The target is a thioredoxin-like fold domain-containing protein from Sphingobacterium.

Target sequence: MVFSESLPRKGEIMLVFYDPGCSHCQELAQEISTNLNKFTDTSIYFICMQDKAHIKGFINMFGKSLSGQPNVSFWRDPGTEFFEKFLPDNYPATYFYDAASRTLIRSLQGESTISAMF

Starting nanobody, numbered sequentially along the chain: QVKLEESGGGLVQAGGSLRLSCAASERISDYFAFAWFRQAPGAEREFVAVIGWFNGITYYADSVKGRFTISRDNAKVTVYLQMNNLKREDTAVYFCAVDEFDIITTSEEDYDYWGQGTQVTVSS

A model of the two together, with the target as the first chain:
Amino acid sequence: MVFSESLPRKGEIMLVFYDPGCSHCQELAQEISTNLNKFTDTSIYFICMQDKAHIKGFINMFGKSLSGQPNVSFWRDPGTEFFEKFLPDNYPATYFYDAASRTLIRSLQGESTISAMF
Amino acid sequence: QVKLEESGGGLVQAGGSLRLSCAASERISDYFAFAWFRQAPGAEREFVAVIGWFNGITYYADSVKGRFTISRDNAKVTVYLQMNNLKREDTAVYFCAVDEFDIITTSEEDYDYWGQGTQVTVSS
């Protein structure tokens, strides 16, 4: 379940559905990496359907600074947990929730810049 | 080369509690994940719980939510599974597993190192 008890109750929750081979996803990861100070109140969840080797490659090439951040996590979903519920059409698909209320604030698809997120 | 040793299994009455421990022989990296899986007789091994070592993020199988708690001790490189309100269907061999990269996953094929398992038997 996307909204388990372990998810934060403060700030925003940002779910990023991505594919490691997608150039916009790669650009978004790099944009977030260089602007981490703008996400201090946001818990960021990168969610990918591809296998672990592809995810590791993506992190090492485009998101290396993200893996050491306490507010960033990487998840593998083979399609039965998150993807069935969100059904994203265009990657990256980004969903923002208020953590306290667990309600959707906004969503973006195909967007690789952080300026569209504020 | 990482070895995982589970402990804390045993026989317990339904409604009771057990705490499993899994100690790693050494740290793999700064960013890894610990998981518990279980296998009942005649069944496929199934996911129970996972914790990301660095960030402490947890995820649970639906069958154990609210009853099981996964936790960690950074100093001992040890993960725990607190199992409360145990049911007969919780009877299984419980395995500790480690993913050498901090990726939260429920798929057993993503875990690099495995313990030998500890038996949990729940009687009525």

All structures and binding outcomes here are computed predictions, and none has been measured in an assay.

## Trial 1: D110W

D110W, in CDR3, is predicted to be harmless but no improvement, so the starting design remains the incumbent. The aspartate forms a salt bridge with target R76 and hydrogen-bonds to target K52 through its backbone. Tryptophan keeps that hydrogen bond and gives up the salt bridge, adding contact with target D51 and I55, while binder I103 loses touch with K52 and I55. These gains and losses may roughly cancel.

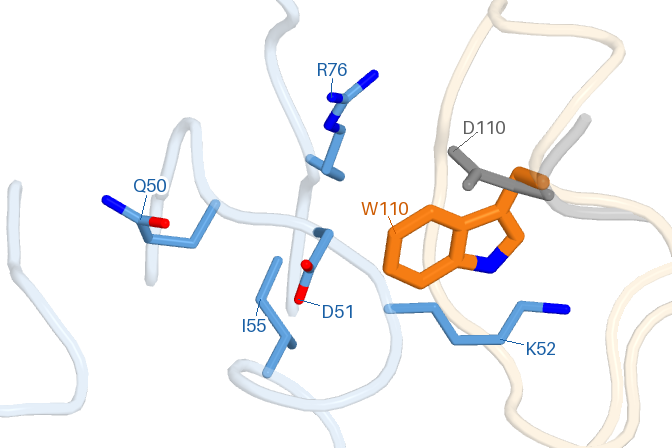
D110W beside target D51, K52, I55 and R76, with the old side chain in gray, the new one in orange and target residues in blue. The close-ups each come from a single predicted structure, whose polar contacts are dashed; the text counts only contacts that most of the models share.

## Trial 2: E100D+F101V

E100D+F101V, both in CDR3, is expected to give a stronger binder and becomes the incumbent. E100 has no lasting target contact, whereas the shorter aspartate forms a salt bridge with K52 on the target's helix. F101 lies against target K56 and I59, and the smaller valine lies against K52 and K56 instead. Either substitution could account for the gain.

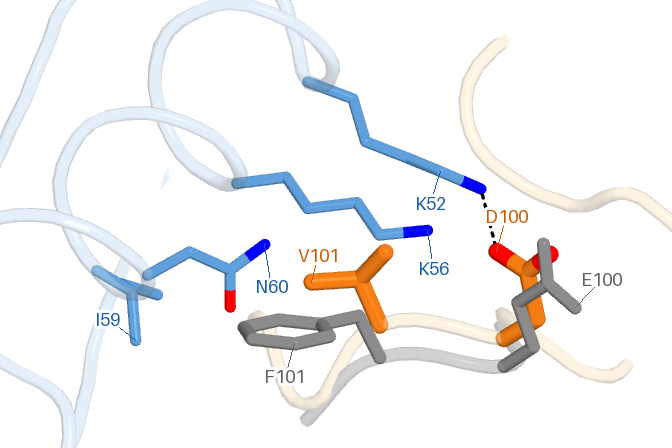
E100D+F101V with target K52, K56 and I59.

## Trial 3: I103L+D110K

I103L+D110K is predicted to be very harmful and is dropped. The complex cannot be modelled reliably, so there are no new contacts to read. In the incumbent, I103 sits among target K52, I55, W75 and R76, and D110 pairs with R76. A lysine beside K52 and R76 could well be repelled, but this trial cannot separate the substitutions.

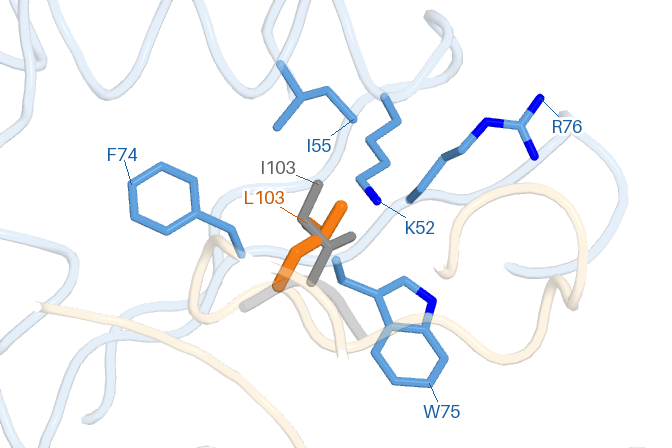
I103L with target K52, I55, F74, W75 and R76.

## Trial 4: N55S+D100T

With N55S+D100T, the nanobody is expected to be a weaker binder, and the incumbent stays. N55, in CDR2, rests against target P70 and hydrogen-bonds to the backbone of target V72, and the shorter serine does neither. Uncharged T100 likewise loses the salt bridge to target K52. Both losses are plausible causes, and the contact that binder I57 and Y59 gain evidently does not compensate.

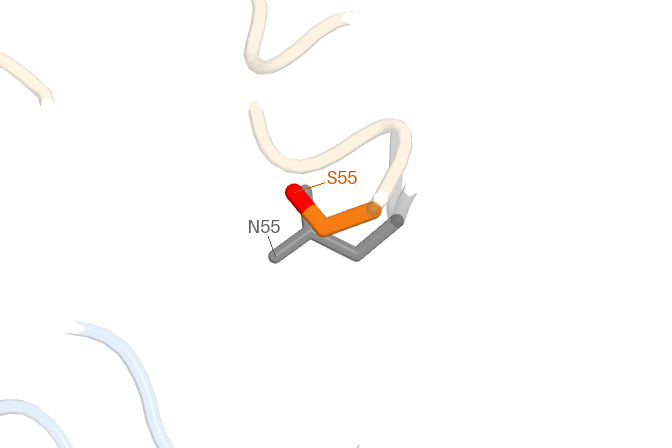
N55S, with the old binder laid onto the new pose and no target residue close enough to be drawn.

## Trial 5: Y31N

Y31N, in CDR1, makes no appreciable predicted difference and is not carried forward. The tyrosine covers S67 and G68 in a target loop, while asparagine only grazes S67. Binder F54 and I57 pick up contacts, which may offset the loss, or the ring may simply contribute little.

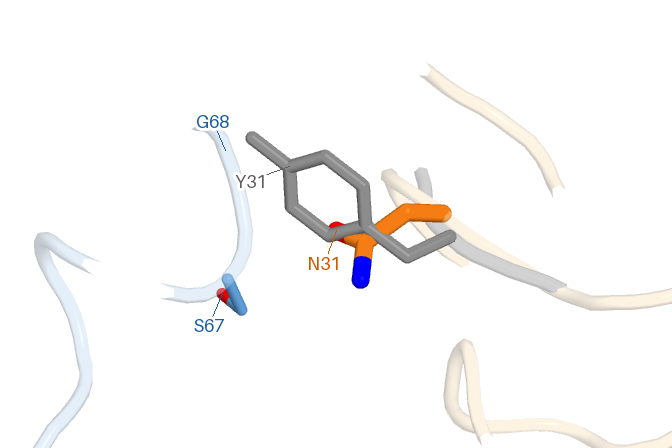
Y31N with target S67 and G68.

## Trial 6: I103L

I103L on its own is predicted to be helpful and joins the incumbent. Leucine keeps the isoleucine's contacts with target K52, I55, W75 and R76, and adds F74. It branches one carbon farther from the backbone, which probably suits this largely hydrophobic spot between the target's helix and strand. The result also points to D110K as the likely problem in trial 3.

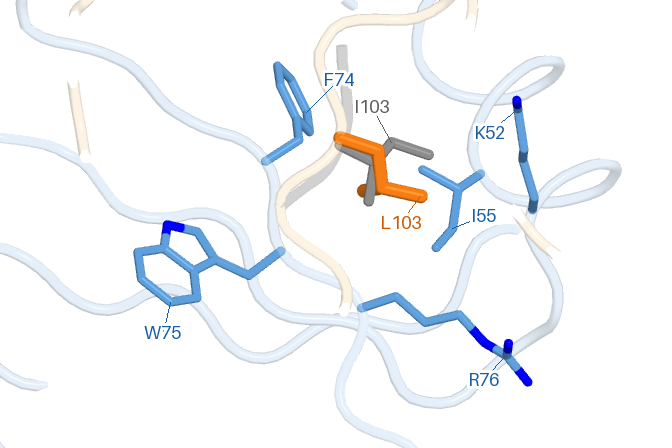
I103L among target K52, I55, F74, W75 and R76.

## Trial 7: T105R

A much weaker binder is expected from T105R, so it is discarded. This CDR3 threonine only brushes target R76, but arginine brings a positive charge close to target K52. The salt bridges from binder D100 to K52 and from binder E109 to R76 disappear, as does the contact between binder L103 and K52. Repulsion probably unsettles the surrounding charge network.

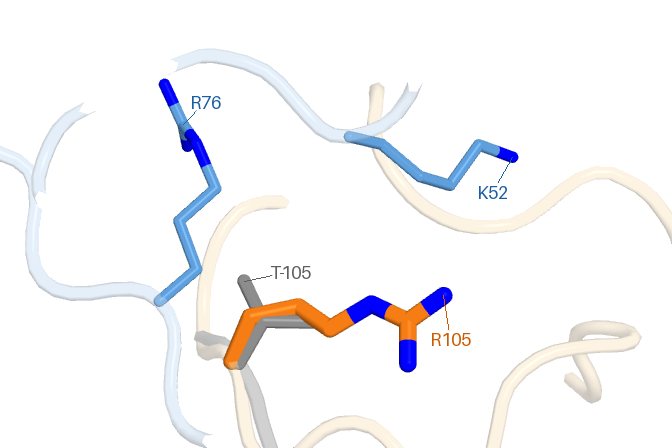
T105R near target K52 and R76.

## Trial 8: I104T

I104T is predicted to be harmful, and the isoleucine stays. Both residues form backbone-to-backbone hydrogen bonds with F74 and R76 on the target's strand, and both lie against target W75, so the contacts do not explain the result. One possibility is that the smaller, more polar threonine covers the tryptophan ring less well.

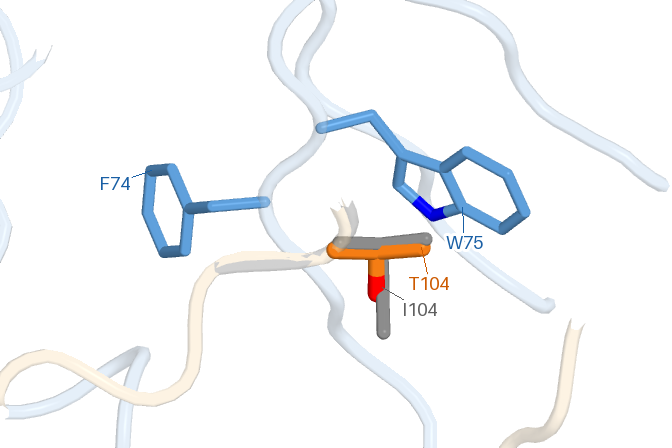
I104T against target F74 and W75.

## Trial 9: I57V

Predicted binding is essentially unchanged by I57V, which leaves the incumbent in place. In CDR2, isoleucine touches target Y45 and W75, and valine, one carbon smaller, keeps only W75. The reach to Y45 appears dispensable.

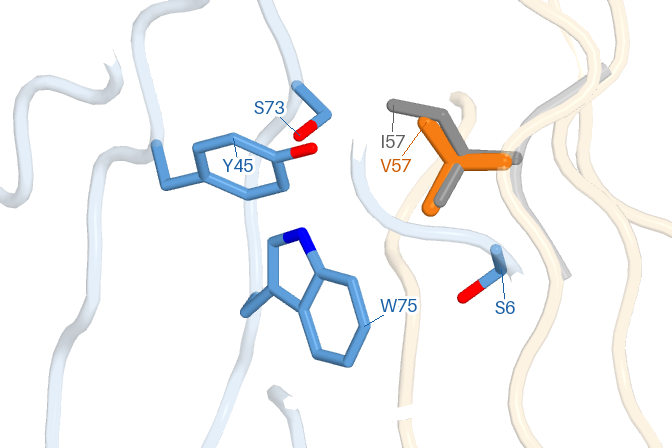
I57V with target S6, Y45, S73 and W75.

## Trial 10: L103V

L103V is expected to make a far weaker binder and is set aside. Valine still meets target I55, F74, W75 and R76, but no longer reaches K52. The drop is large for so modest a change in contacts, which suggests that this spot needs the fuller volume of leucine or isoleucine.

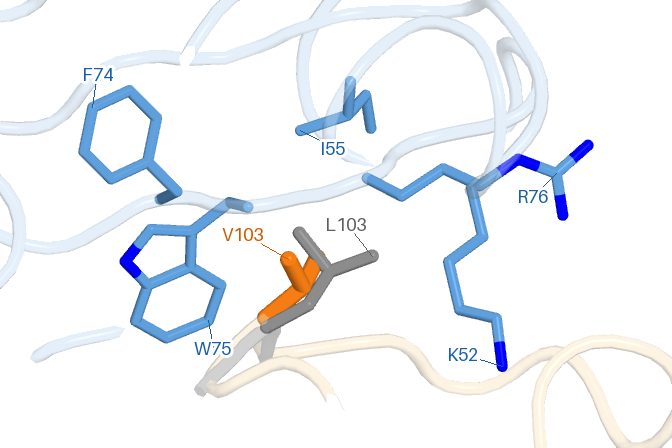
L103V among target K52, I55, F74, W75 and R76.

## Trial 11: D110Y

D110Y is predicted to be harmful, so the aspartate is retained. Tyrosine hydrogen-bonds to target R76 and the backbone of target Q50, and touches D51. It gives up the salt bridge to R76 and the backbone hydrogen bond to K52, and binder E109 loses its own bridge to R76. Here the new neutral contacts seem a poor trade for the charge pairs.

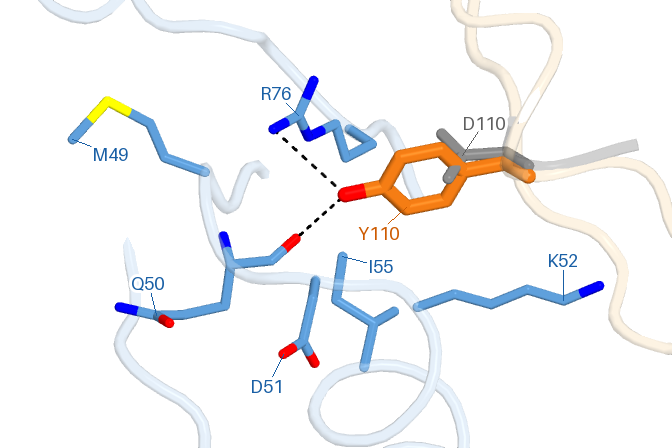
D110Y with target Q50, D51, K52 and R76.

## Trial 12: L103T

The prediction for L103T is a much weaker binder, and leucine stays. Threonine keeps target W75 and R76 but loses K52, I55 and F74, and binder D100 loses a salt bridge to target K56. As with valine, a short side chain probably leaves the space underfilled, and a hydroxyl is unlikely to suit its nonpolar lining.

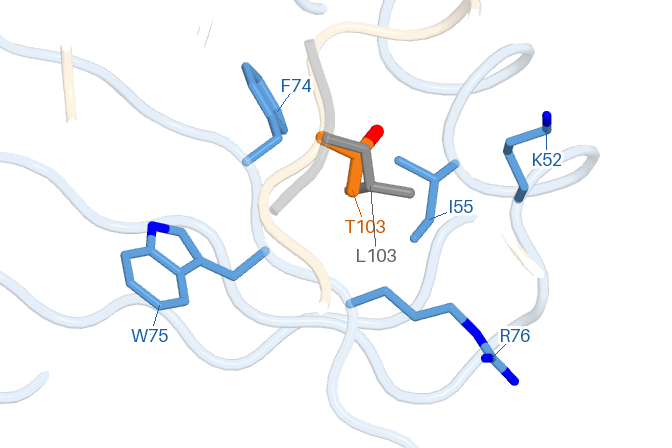
L103T among target K52, I55, F74, W75 and R76.

## Trial 13: F54L

F54L is expected to be harmless, though with no gain it is not adopted. This CDR2 phenylalanine spans G68, Q69 and P70 in the target's loop, while leucine touches only G68. As at binder position 31, an aromatic ring over this loop seems to add little.

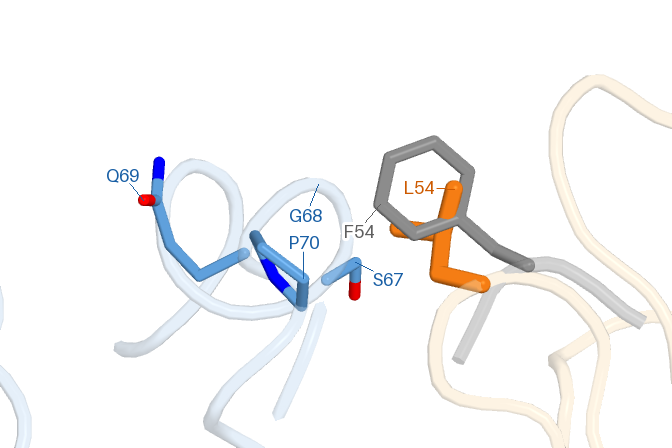
F54L beside target S67, G68, Q69 and P70.

## Trial 14: I104E

I104E is predicted to be severely harmful and is dropped. Glutamate preserves the backbone hydrogen bonds and the contact with target W75, and even adds a hydrogen bond to target S73, although binder D100 loses its bridge to target K56. Partly burying a charge against W75 probably costs more than the new bond returns. Together with I104T, this suggests that the position needs a hydrophobic side chain.

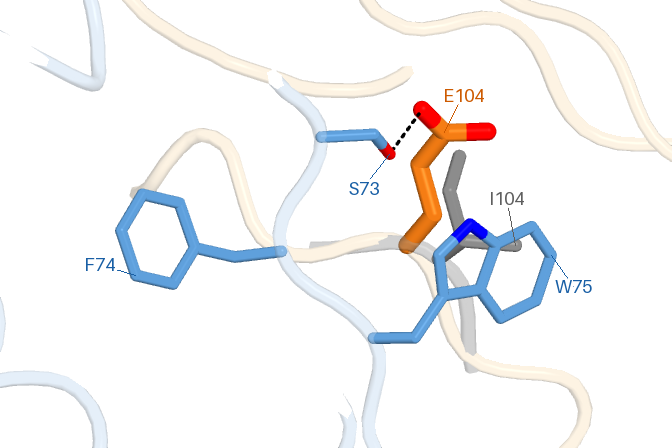
I104E with target S73, F74 and W75.

## Trial 15: D99N

D99N is expected to yield a stronger binder and becomes the incumbent. In the preceding design, this CDR3 aspartate makes only glancing contact with target K52. Asparagine lies against that lysine and hydrogen-bonds to it. With binder D100, D110 and D112 already around K52, a neutral amide may supply a polar partner without crowding more negative charge together.

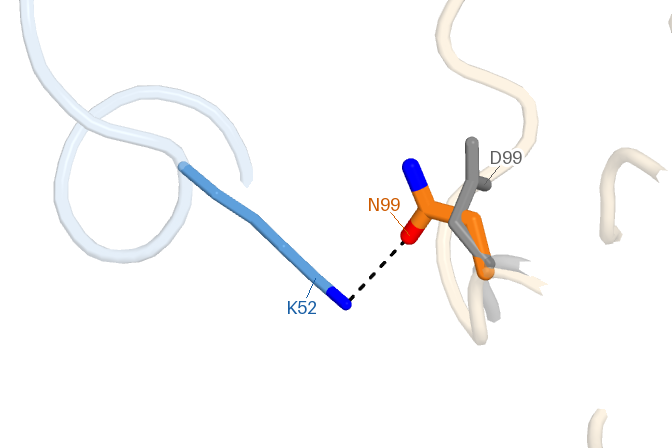
D99N beside target K52.

## Trial 16: D110W

On this incumbent, D110W is predicted to be very harmful and is not kept. Tryptophan makes the same contacts as in trial 1 and again forfeits the salt bridge to target R76. This time binder N99 also loses its close contact with target K52, and binder Y59 its hydrogen bond to target E81. The tryptophan's own contacts cannot explain the different outcome, but the remodelled CDR3 may have less room for it or depend more on the aspartate.

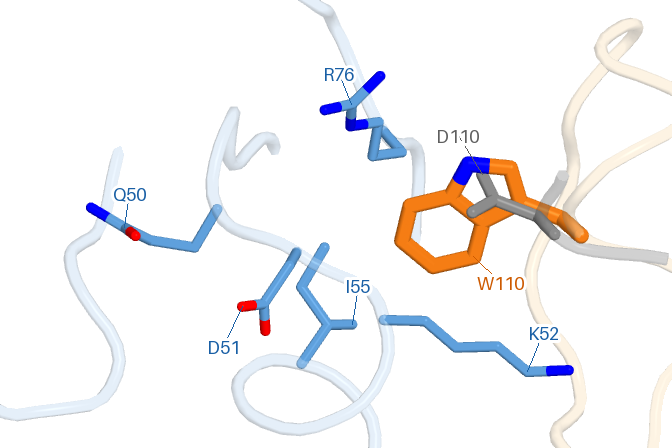
D110W with target D51, K52, I55 and R76.

## Trial 17: Y31N+N55S

Y31N+N55S is expected to be a weaker binder, so the incumbent stands. N31 only skims target S67 and G68, where the tyrosine lies against them, and S55 again loses target P70 and the hydrogen bond to V72. Y31N alone was harmless earlier, so N55S is the likelier cause, but it is never tried by itself.

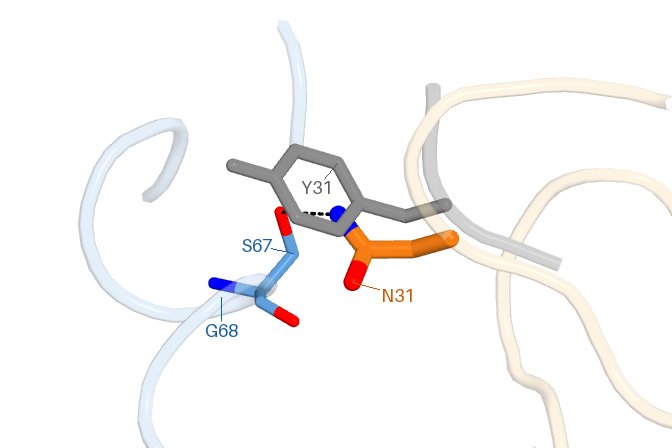
Y31N with target S67 and G68.

## What this target wants from a binder

The best design is the incumbent from trial 15, carrying D99N+E100D+F101V+I103L. It is predicted to be a far stronger binder than the start, and its interface is modelled with confidence.

Final sequence: QVKLEESGGGLVQAGGSLRLSCAASERISDYFAFAWFRQAPGAEREFVAVIGWFNGITYYADSVKGRFTISRDNAKVTVYLQMNNLKREDTAVYFCAVNDVDLITTSEEDYDYWGQGTQVTVSS

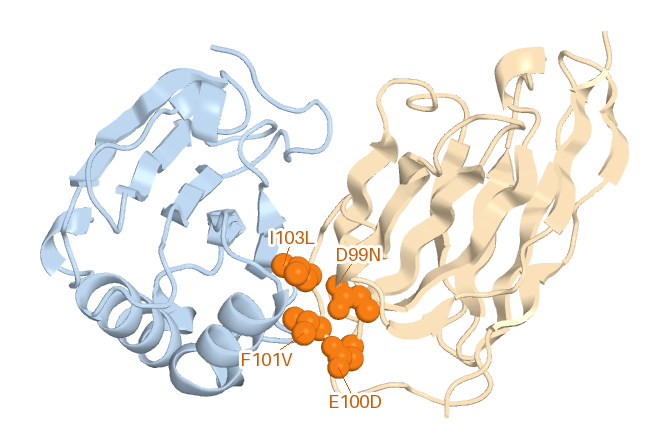
The whole final complex, with the target in pale blue, the binder in pale orange and the side chains that differ from the start as orange spheres.

The predictions favor an interface carried by CDR3, with a hydrophobic center. Binder position 103 does best with leucine between target I55, F74 and W75. Isoleucine is second best, and the shorter valine and threonine should be avoided. Position 104 pairs its backbone with the target's strand and favors isoleucine against W75 over a polar or charged side chain.

Around that center, the predictions favor acidic and polar partners for target K52, K56 and R76. Binder D100 pairs with both lysines, D112 with K52, and E109 and D110 with R76, while neutral asparagine beats aspartate at 99. V101 lies against the lysines, though its benefit is not separated from that of D100. Avoid arginine at 105 and probably lysine at 110, where aromatic rings are at best neutral and can be very costly.

In the nanobody's other loops, N55 is probably worth keeping for its hydrogen bond to the backbone of target V72. Positions 31, 54 and 57 each tolerate the smaller side chain tried there, with no predicted gain.